An acidic protein surface poses an awkward chemical problem: its carboxylates are well solvated by water, and a binder must replace what it displaces while also fitting the nonpolar groups nearby. The site here, on a bacterial DUF86 domain-containing protein, mixes acidic helical faces with a loop bearing aromatic side chains. The binder is a nanobody, numbered sequentially along the chain rather than by an antibody scheme. Every structure and effect reported comes from computation, not measurement.

Target sequence: MSETHNEARYCRRHIQDMIDYCQKVLSNTEGLDHEAFSTDTLVYDATLRNLELIGEAAIHIPGDLRDAHPEIYWRRFIATRNRLVHGYWGIDDDVIWDVIRTDVPRLLPELRNLLNEVNKESG

Starting nanobody: QVKLEESGGGLVQAGGSLRLSCAASERTVIKYPMAWFRQAPGAEREFVAVIKGSSGRTYYADSVKGRFTISRDNAKVTVYLQMNNLKREDTAVYFCAVKKKIGALSSPEAYGYWGQGTQVTVSS

The predicted pose of the binder on its target:
């Protein structure tokens, strides 16, 4: 296999992973208010894991592709992942709730657009 | 090191009221969520109520909503739990705690500083 096919396939995989994790965040928190999310241990833990995985997949997308798409808040999701991985108690659930309700819904359509662009360019 | 001292527990008849207090040794704790948990004999520690440091927003376990009120006096660095219309199932040791880790507000594992506990006993 050529390196170009492997690189495109690798990139598409991580973009698709981000889309899938965004969908899980939205589906798992559907219909919850802030209180319900913040006090349901199972939903809370599952959602934080998916937020962590969004940022992890973002790290693996090539830097030049990320730079070409500044409409996507790459740094915000990577920073969220870094805080969650370290168990850093400086991030509170108000911040997490805002990521769920504002940033993830905004991210999902932009990722779909990016995936379509990557698919067209690679044929 | 943060020290938490609970007080105000005791014996009370069903339908009665108690007010628990939790005094903290360091003012820095007021910026973090502070919560009450309770533990009955042979049971796991159960979330009761929390007050958030940044917003002052409060959340309650379903079993105590409408009967218990958490509040905080920032000048005294003290958290209160006003318990009204007490029921036999409210009998437990009540613990004050400060959240230290990322985790649900209701998860005991997210709390790093704990008081010694104060006994509340509700007689029928």
């Amino acid at each position: 296999m050529s390196e170009t096919h492997n690189e495109a396939r690798y990139c598409r995989r991580h973009i698709q992973d981000m889309i899938d994790y965004c969908q899980k965040v939205l589906s798992n928190t559907e219909g919850l208010d802030h209180e319900a999310f913040s006090t349901d241990t199972l939903v809370y833990d599952a959602t934080l894991r998916n937020l962590e995985l969004i940022g992890e997949a973002a790290i693996h997308i090539p830097g030049d592709l990320r730079d070409a798409h500044p409409e996507i808040y790459w740094r915000r999701f990577i920073a969220t992942r870094n805080r969650l991985v370290h168990g850093y108690w400086g991030i509170d659930d108000d911040v997490i709730w805002d990521v769920i309700r504002t940033d993830v819904p905004r991210l999902l359509p932009e990722l779909r657009n990016l995936l379509n662009e990557v698919n067209k360019e690679s044929g | 090191q943060v020290k938490l001292e609970e007080s105000g527990g005791g014996l009370v008849q069903a339908g009665g009221s108690l007010r628990l207090s939790c005094a903290a040794s360091e003012r820095t704790v007021i910026k973090y969520p502070m919560a009450w948990f309770r533990q009955a004999p042979g049971a796991e520690r159960e979330f009761v109520a929390v007050i958030k440091g940044s917003s002052g927003r409060t959340y309650y376990a379903d079993s105590v909503k409408g009967r218990f009120t958490i509040s905080r006096d920032n000048a005294k660095v003290t958290v209160y739990l006003q318990m009204n219309n007490l029921k036999r199932e409210d009998t437990a040791v009540y613990f004050c705690a400060v959240k230290k880790k990322i985790g649900a507000l209701s998860s005991p594992e997210a709390y790093g500083y704990w008081g010694q506990g104060t006994q509340v006993t509700v007689s029928s």

The starting design is the first incumbent, and each mutant is built on the incumbent and compared with it.

The first mutant combines Y32A and S106N. In the binder, Tyr32 of CDR1 rests against target Trp89, and Ser106 of CDR3 lies on target Thr39, hydrogen bonding to its backbone. Predicted engagement of the target wanes. The model cannot place this mutant reliably, so its contacts are unknown. Alanine may leave the tryptophan uncovered, or asparagine may be too long for the serine's hydrogen bond.

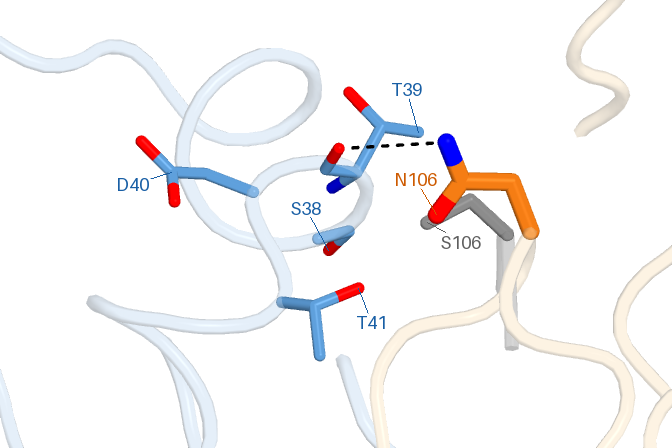
S106N near target Ser38, Thr39, Asp40 and Thr41, with the old side chain gray, the new one orange and target residues blue. Only one of the repeated predictions is pictured each time, with dashes for its possible hydrogen bonds; the description keeps to bonds found in a majority of the models.

A104G and L105F alter neighbors in CDR3. Ala104 sits against target Thr41 and Tyr44, while Leu105 contacts target Ser38 and shares a main-chain hydrogen bond with it. Affinity is estimated to be far lower than the incumbent's. No dependable complex emerges. Glycine could loosen the loop and phenylalanine could crowd it, but the pair does not separate these effects.

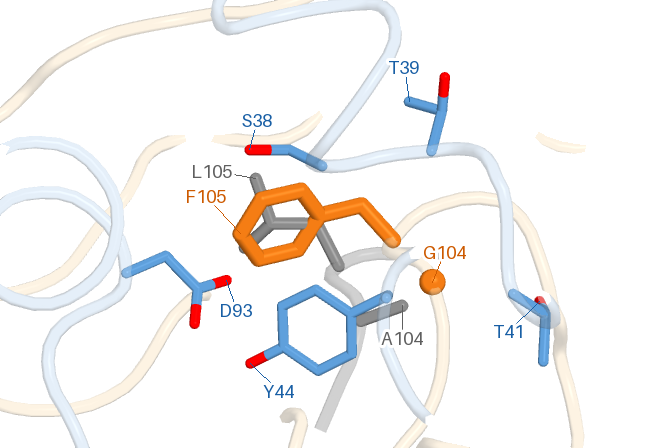
A104G and L105F beside target Ser38, Thr39, Thr41, Tyr44 and Asp93.

K52Y replaces a CDR2 lysine that forms salt bridges with target Asp93 and Asp94. The prediction: a worse binder. Its docking is uncertain, but the likely cost is electrostatic, since a neutral phenol cannot balance adjacent carboxylates as an ammonium group does.

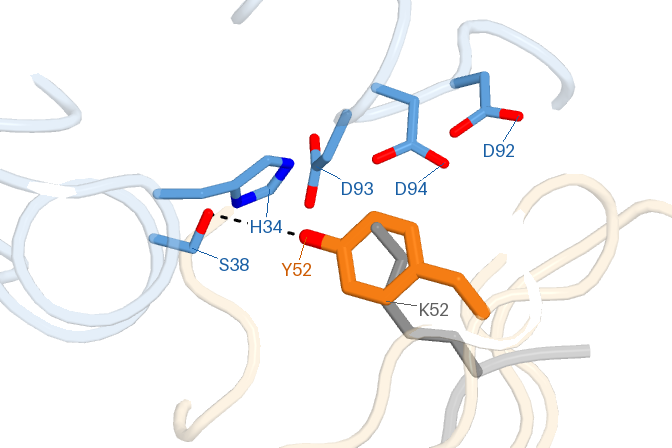
K52Y near target Asp92, Asp93 and Asp94.

Y59N and L105E come next. Tyr59 of CDR2 leans on target Glu35, and Leu105 holds its place at target Ser38. The bottom line is poorer predicted binding, with no trustworthy placement. Asparagine offers less surface than the ring, and glutamate brings negative charge toward an acidic region; either could be responsible.

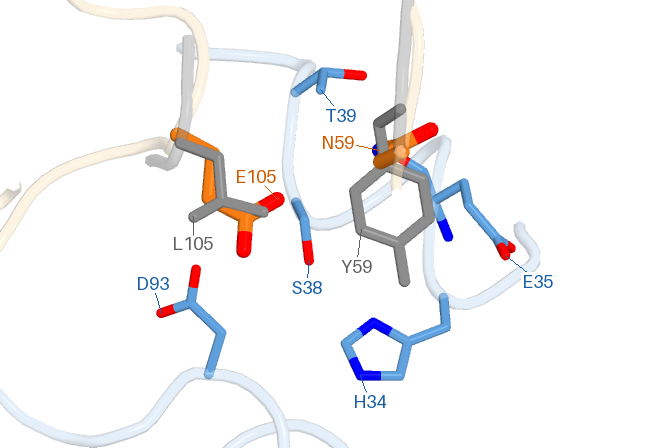
Y59N and L105E with target Glu35, Ser38, Thr39 and Asp93.

S55Y and K99I change peripheral residues: Ser55 of CDR2 only grazes target Asp94, and Lys99 of CDR3 just reaches target Trp89. The mutant probably binds worse, according to the model, which leaves its orientation unresolved. Such faint contacts explain little, though losing a positive charge near this surface may matter.

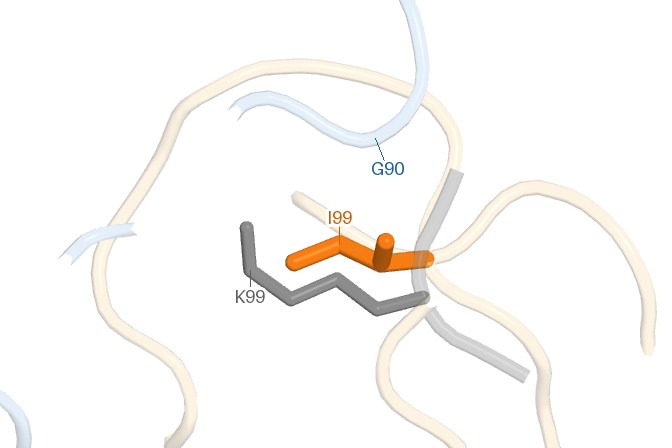
K99I near target Gly90.

I102D puts a carboxylate in CDR3 where isoleucine nestles against target Leu84, Gly87, Tyr88 and Ile91. Its predicted affinity class is improved. Asp102 now lies against target Leu48 and Gly90 and hydrogen bonds to the backbone of Ile91, while binder Lys100 gains a main-chain hydrogen bond with Gly90. A carboxylate is a good acceptor for a backbone NH, and these directional bonds plausibly fix the loop more precisely than hydrophobic contact does. The mutant becomes the incumbent.

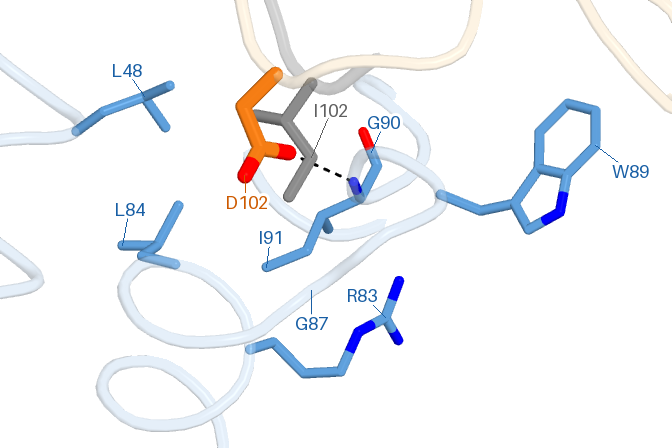
I102D among target Leu48, Leu84, Gly87, Gly90 and Ile91.

G103Y adds a ring at the next CDR3 position, where glycine skims target Tyr44, Asp45 and Leu48. Modelled engagement wanes sharply, and no credible complex results. Light contact need not mean free space: the backbone may run too near the helix to admit a ring, or may need a conformation that favors glycine.

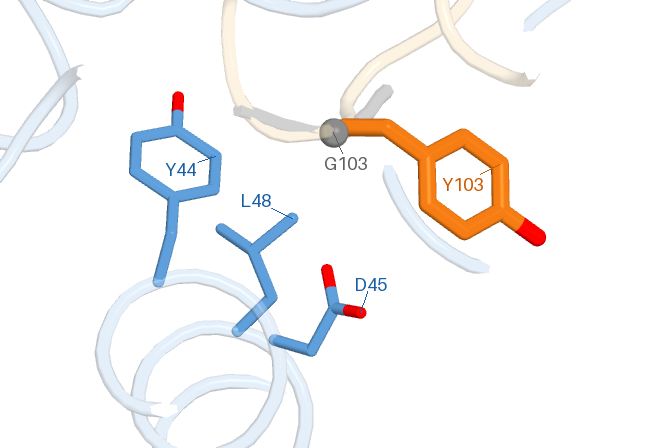
G103Y laid onto the earlier design's pose, beside target Tyr44, Asp45 and Leu48.

S54Q and A104W both add bulk. Ser54 of CDR2 brushes target Asp92 and Asp94, and Ala104 now fits against target Thr39, Thr41 and Tyr44. Estimated affinity falls far below the incumbent's, and the binding geometry is undetermined. An indole in a methyl group's space is the obvious suspect, although the glutamine may contribute.

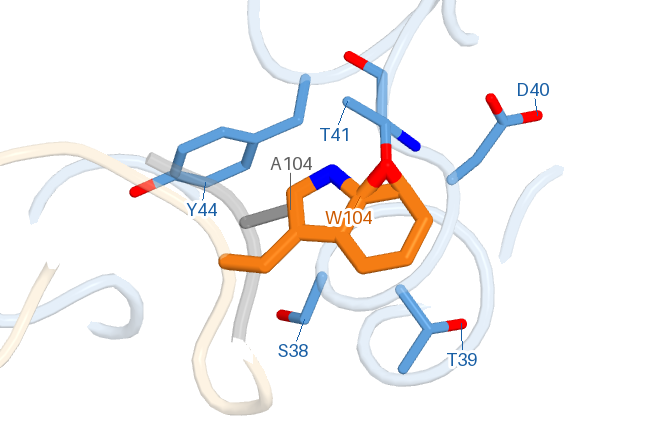
A104W beside target Ser38, Thr39, Asp40, Thr41 and Tyr44.

Y32N is paired with L105F. Tyr32 still covers target Trp89, and Leu105 touches target Asp93 as well as Ser38. The computed verdict: a much worse binder. Asn32 scarcely reaches the tryptophan, whereas Phe105 keeps the leucine's contacts. Binder Tyr59 picks up target Ser38, but Lys100 loses its main-chain bond to target Gly90. A weakened hold on the tryptophan's loop is a reasonable explanation, though it cannot be assigned to one change.

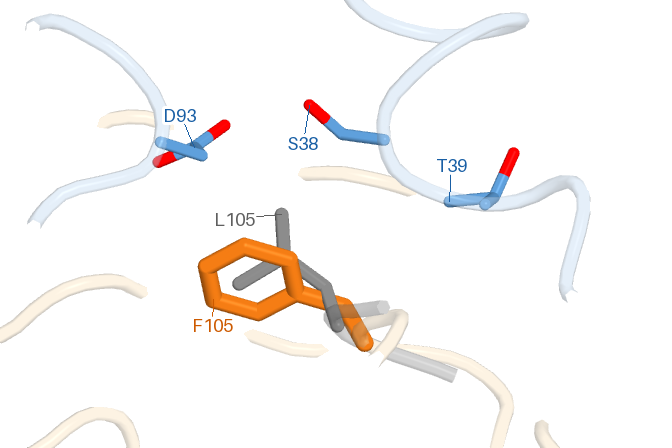
L105F next to target Ser38, Thr39 and Asp93.

K52G removes the side chain that bridges target Asp93 and Asp94. The bottom line is much poorer predicted binding, without a reliable structure. Tyrosine and glycine differ greatly in size, yet both lose here, which points to the missing positive charge as the common cause.

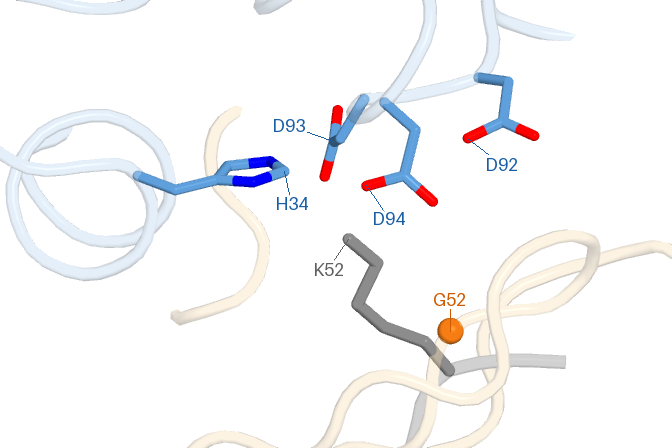
K52G near target Asp92, Asp93 and Asp94.

Y32M and S107N alter the tyrosine on target Trp89 and a CDR3 serine that barely meets target Thr41. This mutant probably binds better, the model predicts. Met32 keeps the tryptophan contact, and Asn107 settles against Thr41. A flexible, polarizable thioether suits an indole face, and asparagine reaches farther than serine, but neither change is tested alone. Both pass into the new incumbent.

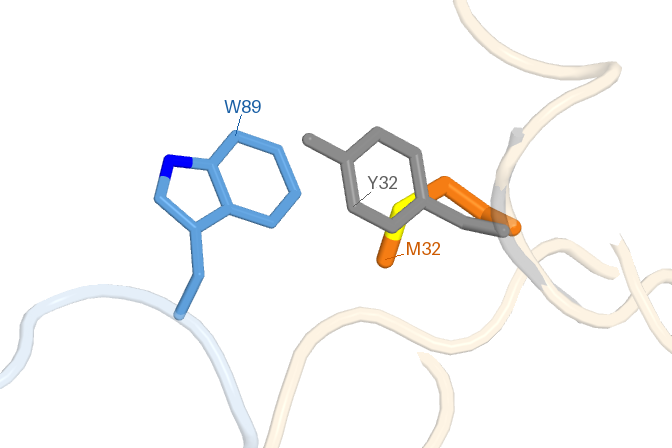
Y32M against target Trp89.

Y59M replaces the CDR2 ring that now spans target Glu35 and Thr39. Predicted affinity is severely compromised. Met59 nevertheless retains those partners and adds target Ser38, binder Lys52 gains a salt bridge with target Asp92, and binder Arg57 hydrogen bonds to target His34. The contacts do not explain the loss; perhaps the rigid ring supplies a shape that methionine cannot.

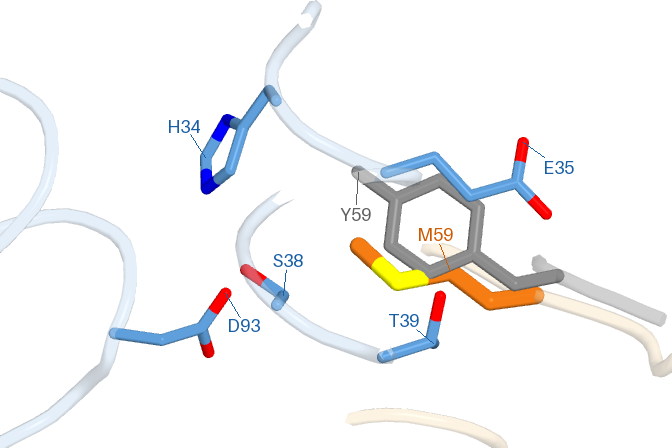
Y59M with target His34, Glu35, Ser38 and Thr39.

S54R and A104I enlarge the serine at the edge of target Asp92 and the alanine against target Thr39, Thr41 and Tyr44. Computed engagement drops steeply, and the model finds no convincing arrangement. Arginine looks chemically suited to the aspartate, so suspicion falls on the branched isoleucine, though this pair cannot establish that.

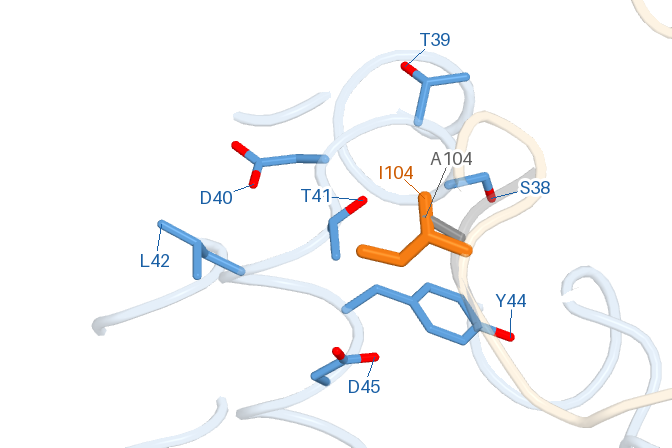
A104I laid onto the earlier design's pose, near target Thr39, Thr41, Tyr44 and Asp45.

A104I alone changes the same methyl group against target Thr39, Thr41 and Tyr44. Affinity is again estimated to be far lower than the incumbent's, with no secure placement. Isoleucine is therefore sufficient for a large loss, probably through crowding, and the effect of S54R remains unknown.

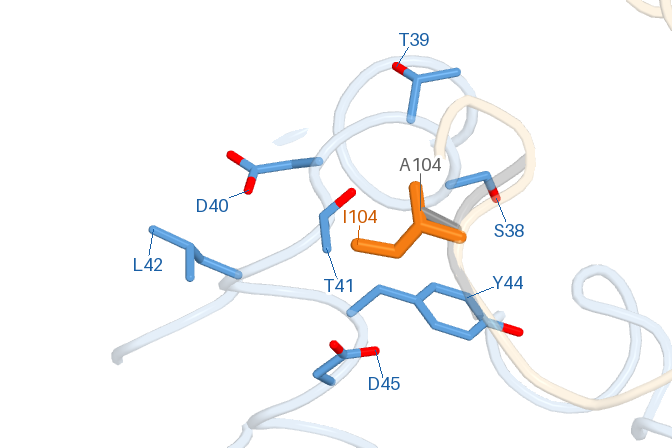
A104I on its own, laid onto the earlier design's pose beside target Thr39, Thr41 and Tyr44.

K101Y exchanges a CDR3 lysine that makes only glancing contact with target Gly90. The prediction: a better binder. Tyr101 touches Gly90 just as lightly, but neighboring Lys100 gains a hydrogen bond to the backbone of target Tyr88. The benefit may be indirect, with the ring shaping CDR3 so that its neighbor sits better. This mutant takes over as incumbent.

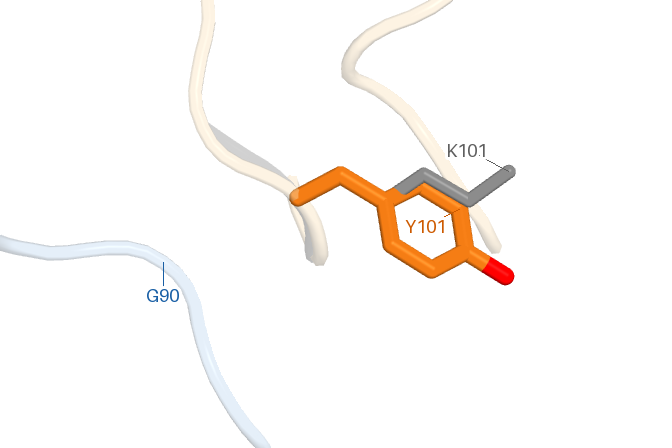
K101Y near target Gly90.

A104G, this time alone, deletes the methyl group lying against target Thr39, Thr41 and Tyr44. The bottom line is poorer modelled binding. Gly104 only skims target Ser38, Tyr44 and Asp45. Together with the larger loss for isoleucine, this suggests a shallow niche that alanine fills and glycine leaves empty.

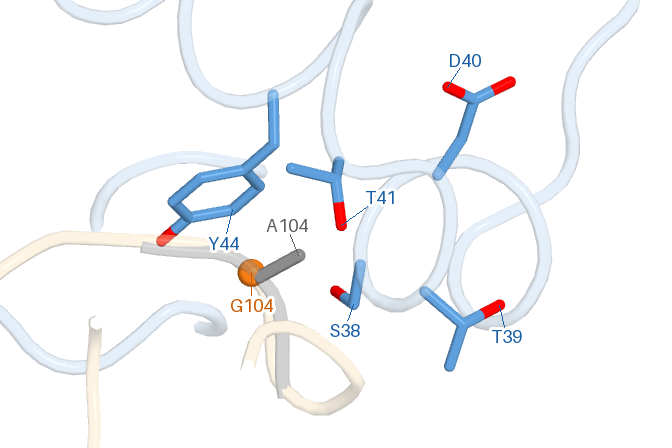
A104G beside target Ser38, Thr39, Thr41 and Tyr44.

K100M and S106Y both lie in CDR3. Lys100 rests on target Trp89 and hydrogen bonds to the backbones of Tyr88 and Gly90, while Ser106 bonds to the backbone of target Thr39. The mutant is predicted to bind much worse. Met100 keeps only the main-chain link to Gly90, and Tyr106 touches Thr39 without the hydrogen bond. Binder Lys52 gains a salt bridge with target Asp92, but Tyr59 loses contact with target Thr39, and Leu105 with Asp93. Giving up polar anchors on both sides of CDR3 likely outweighs the gain, although each change's share is unknown.

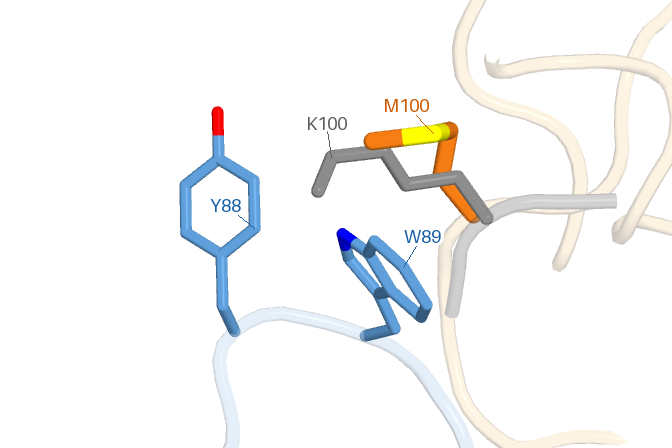
K100M with target Tyr88 and Trp89.

The best design overall carries Y32M, K101Y, I102D and S107N. It is predicted to bind far better than the start, with a confidently modelled interface in which binder Ser54 also hydrogen bonds to target Asp92 and binder Tyr113 lies against target Trp89.

Final nanobody: QVKLEESGGGLVQAGGSLRLSCAASERTVIKMPMAWFRQAPGAEREFVAVIKGSSGRTYYADSVKGRFTISRDNAKVTVYLQMNNLKREDTAVYFCAVKKYDGALSNPEAYGYWGQGTQVTVSS

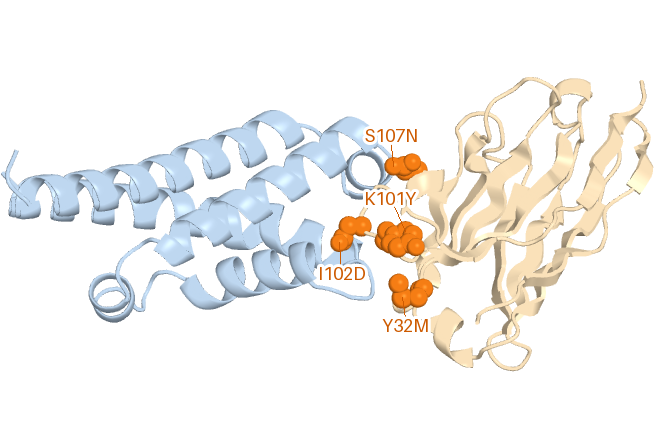
The whole final complex, with the target pale blue, the binder pale orange and side chains that differ from the start as orange spheres.

For this target, the predictions favor a binder that pairs the acidic side chains and hydrogen bonds to exposed backbone. They favor lysine at binder position 52 for target Asp93 and Asp94, and tyrosine at 59 over Glu35, which framework Lys65 also pairs with, though that lysine is never varied. Along the target's Tyr88 to Ile91 loop, they favor Lys100 and Asp102 as hydrogen-bonding partners, tyrosine between them, and a sizeable, largely nonpolar residue such as methionine at 32 against Trp89. Facing target Ser38 through Leu48, they favor compact Gly103 and Ala104, followed by Leu105, Ser106 and Asn107, although the evidence at 32 and 105 to 107 comes only from paired changes. They argue against neutralizing position 52, replacing the ring at 59, adding bulk at 103 or 104, removing the methyl at 104, and trading backbone hydrogen bonds for larger nonpolar side chains.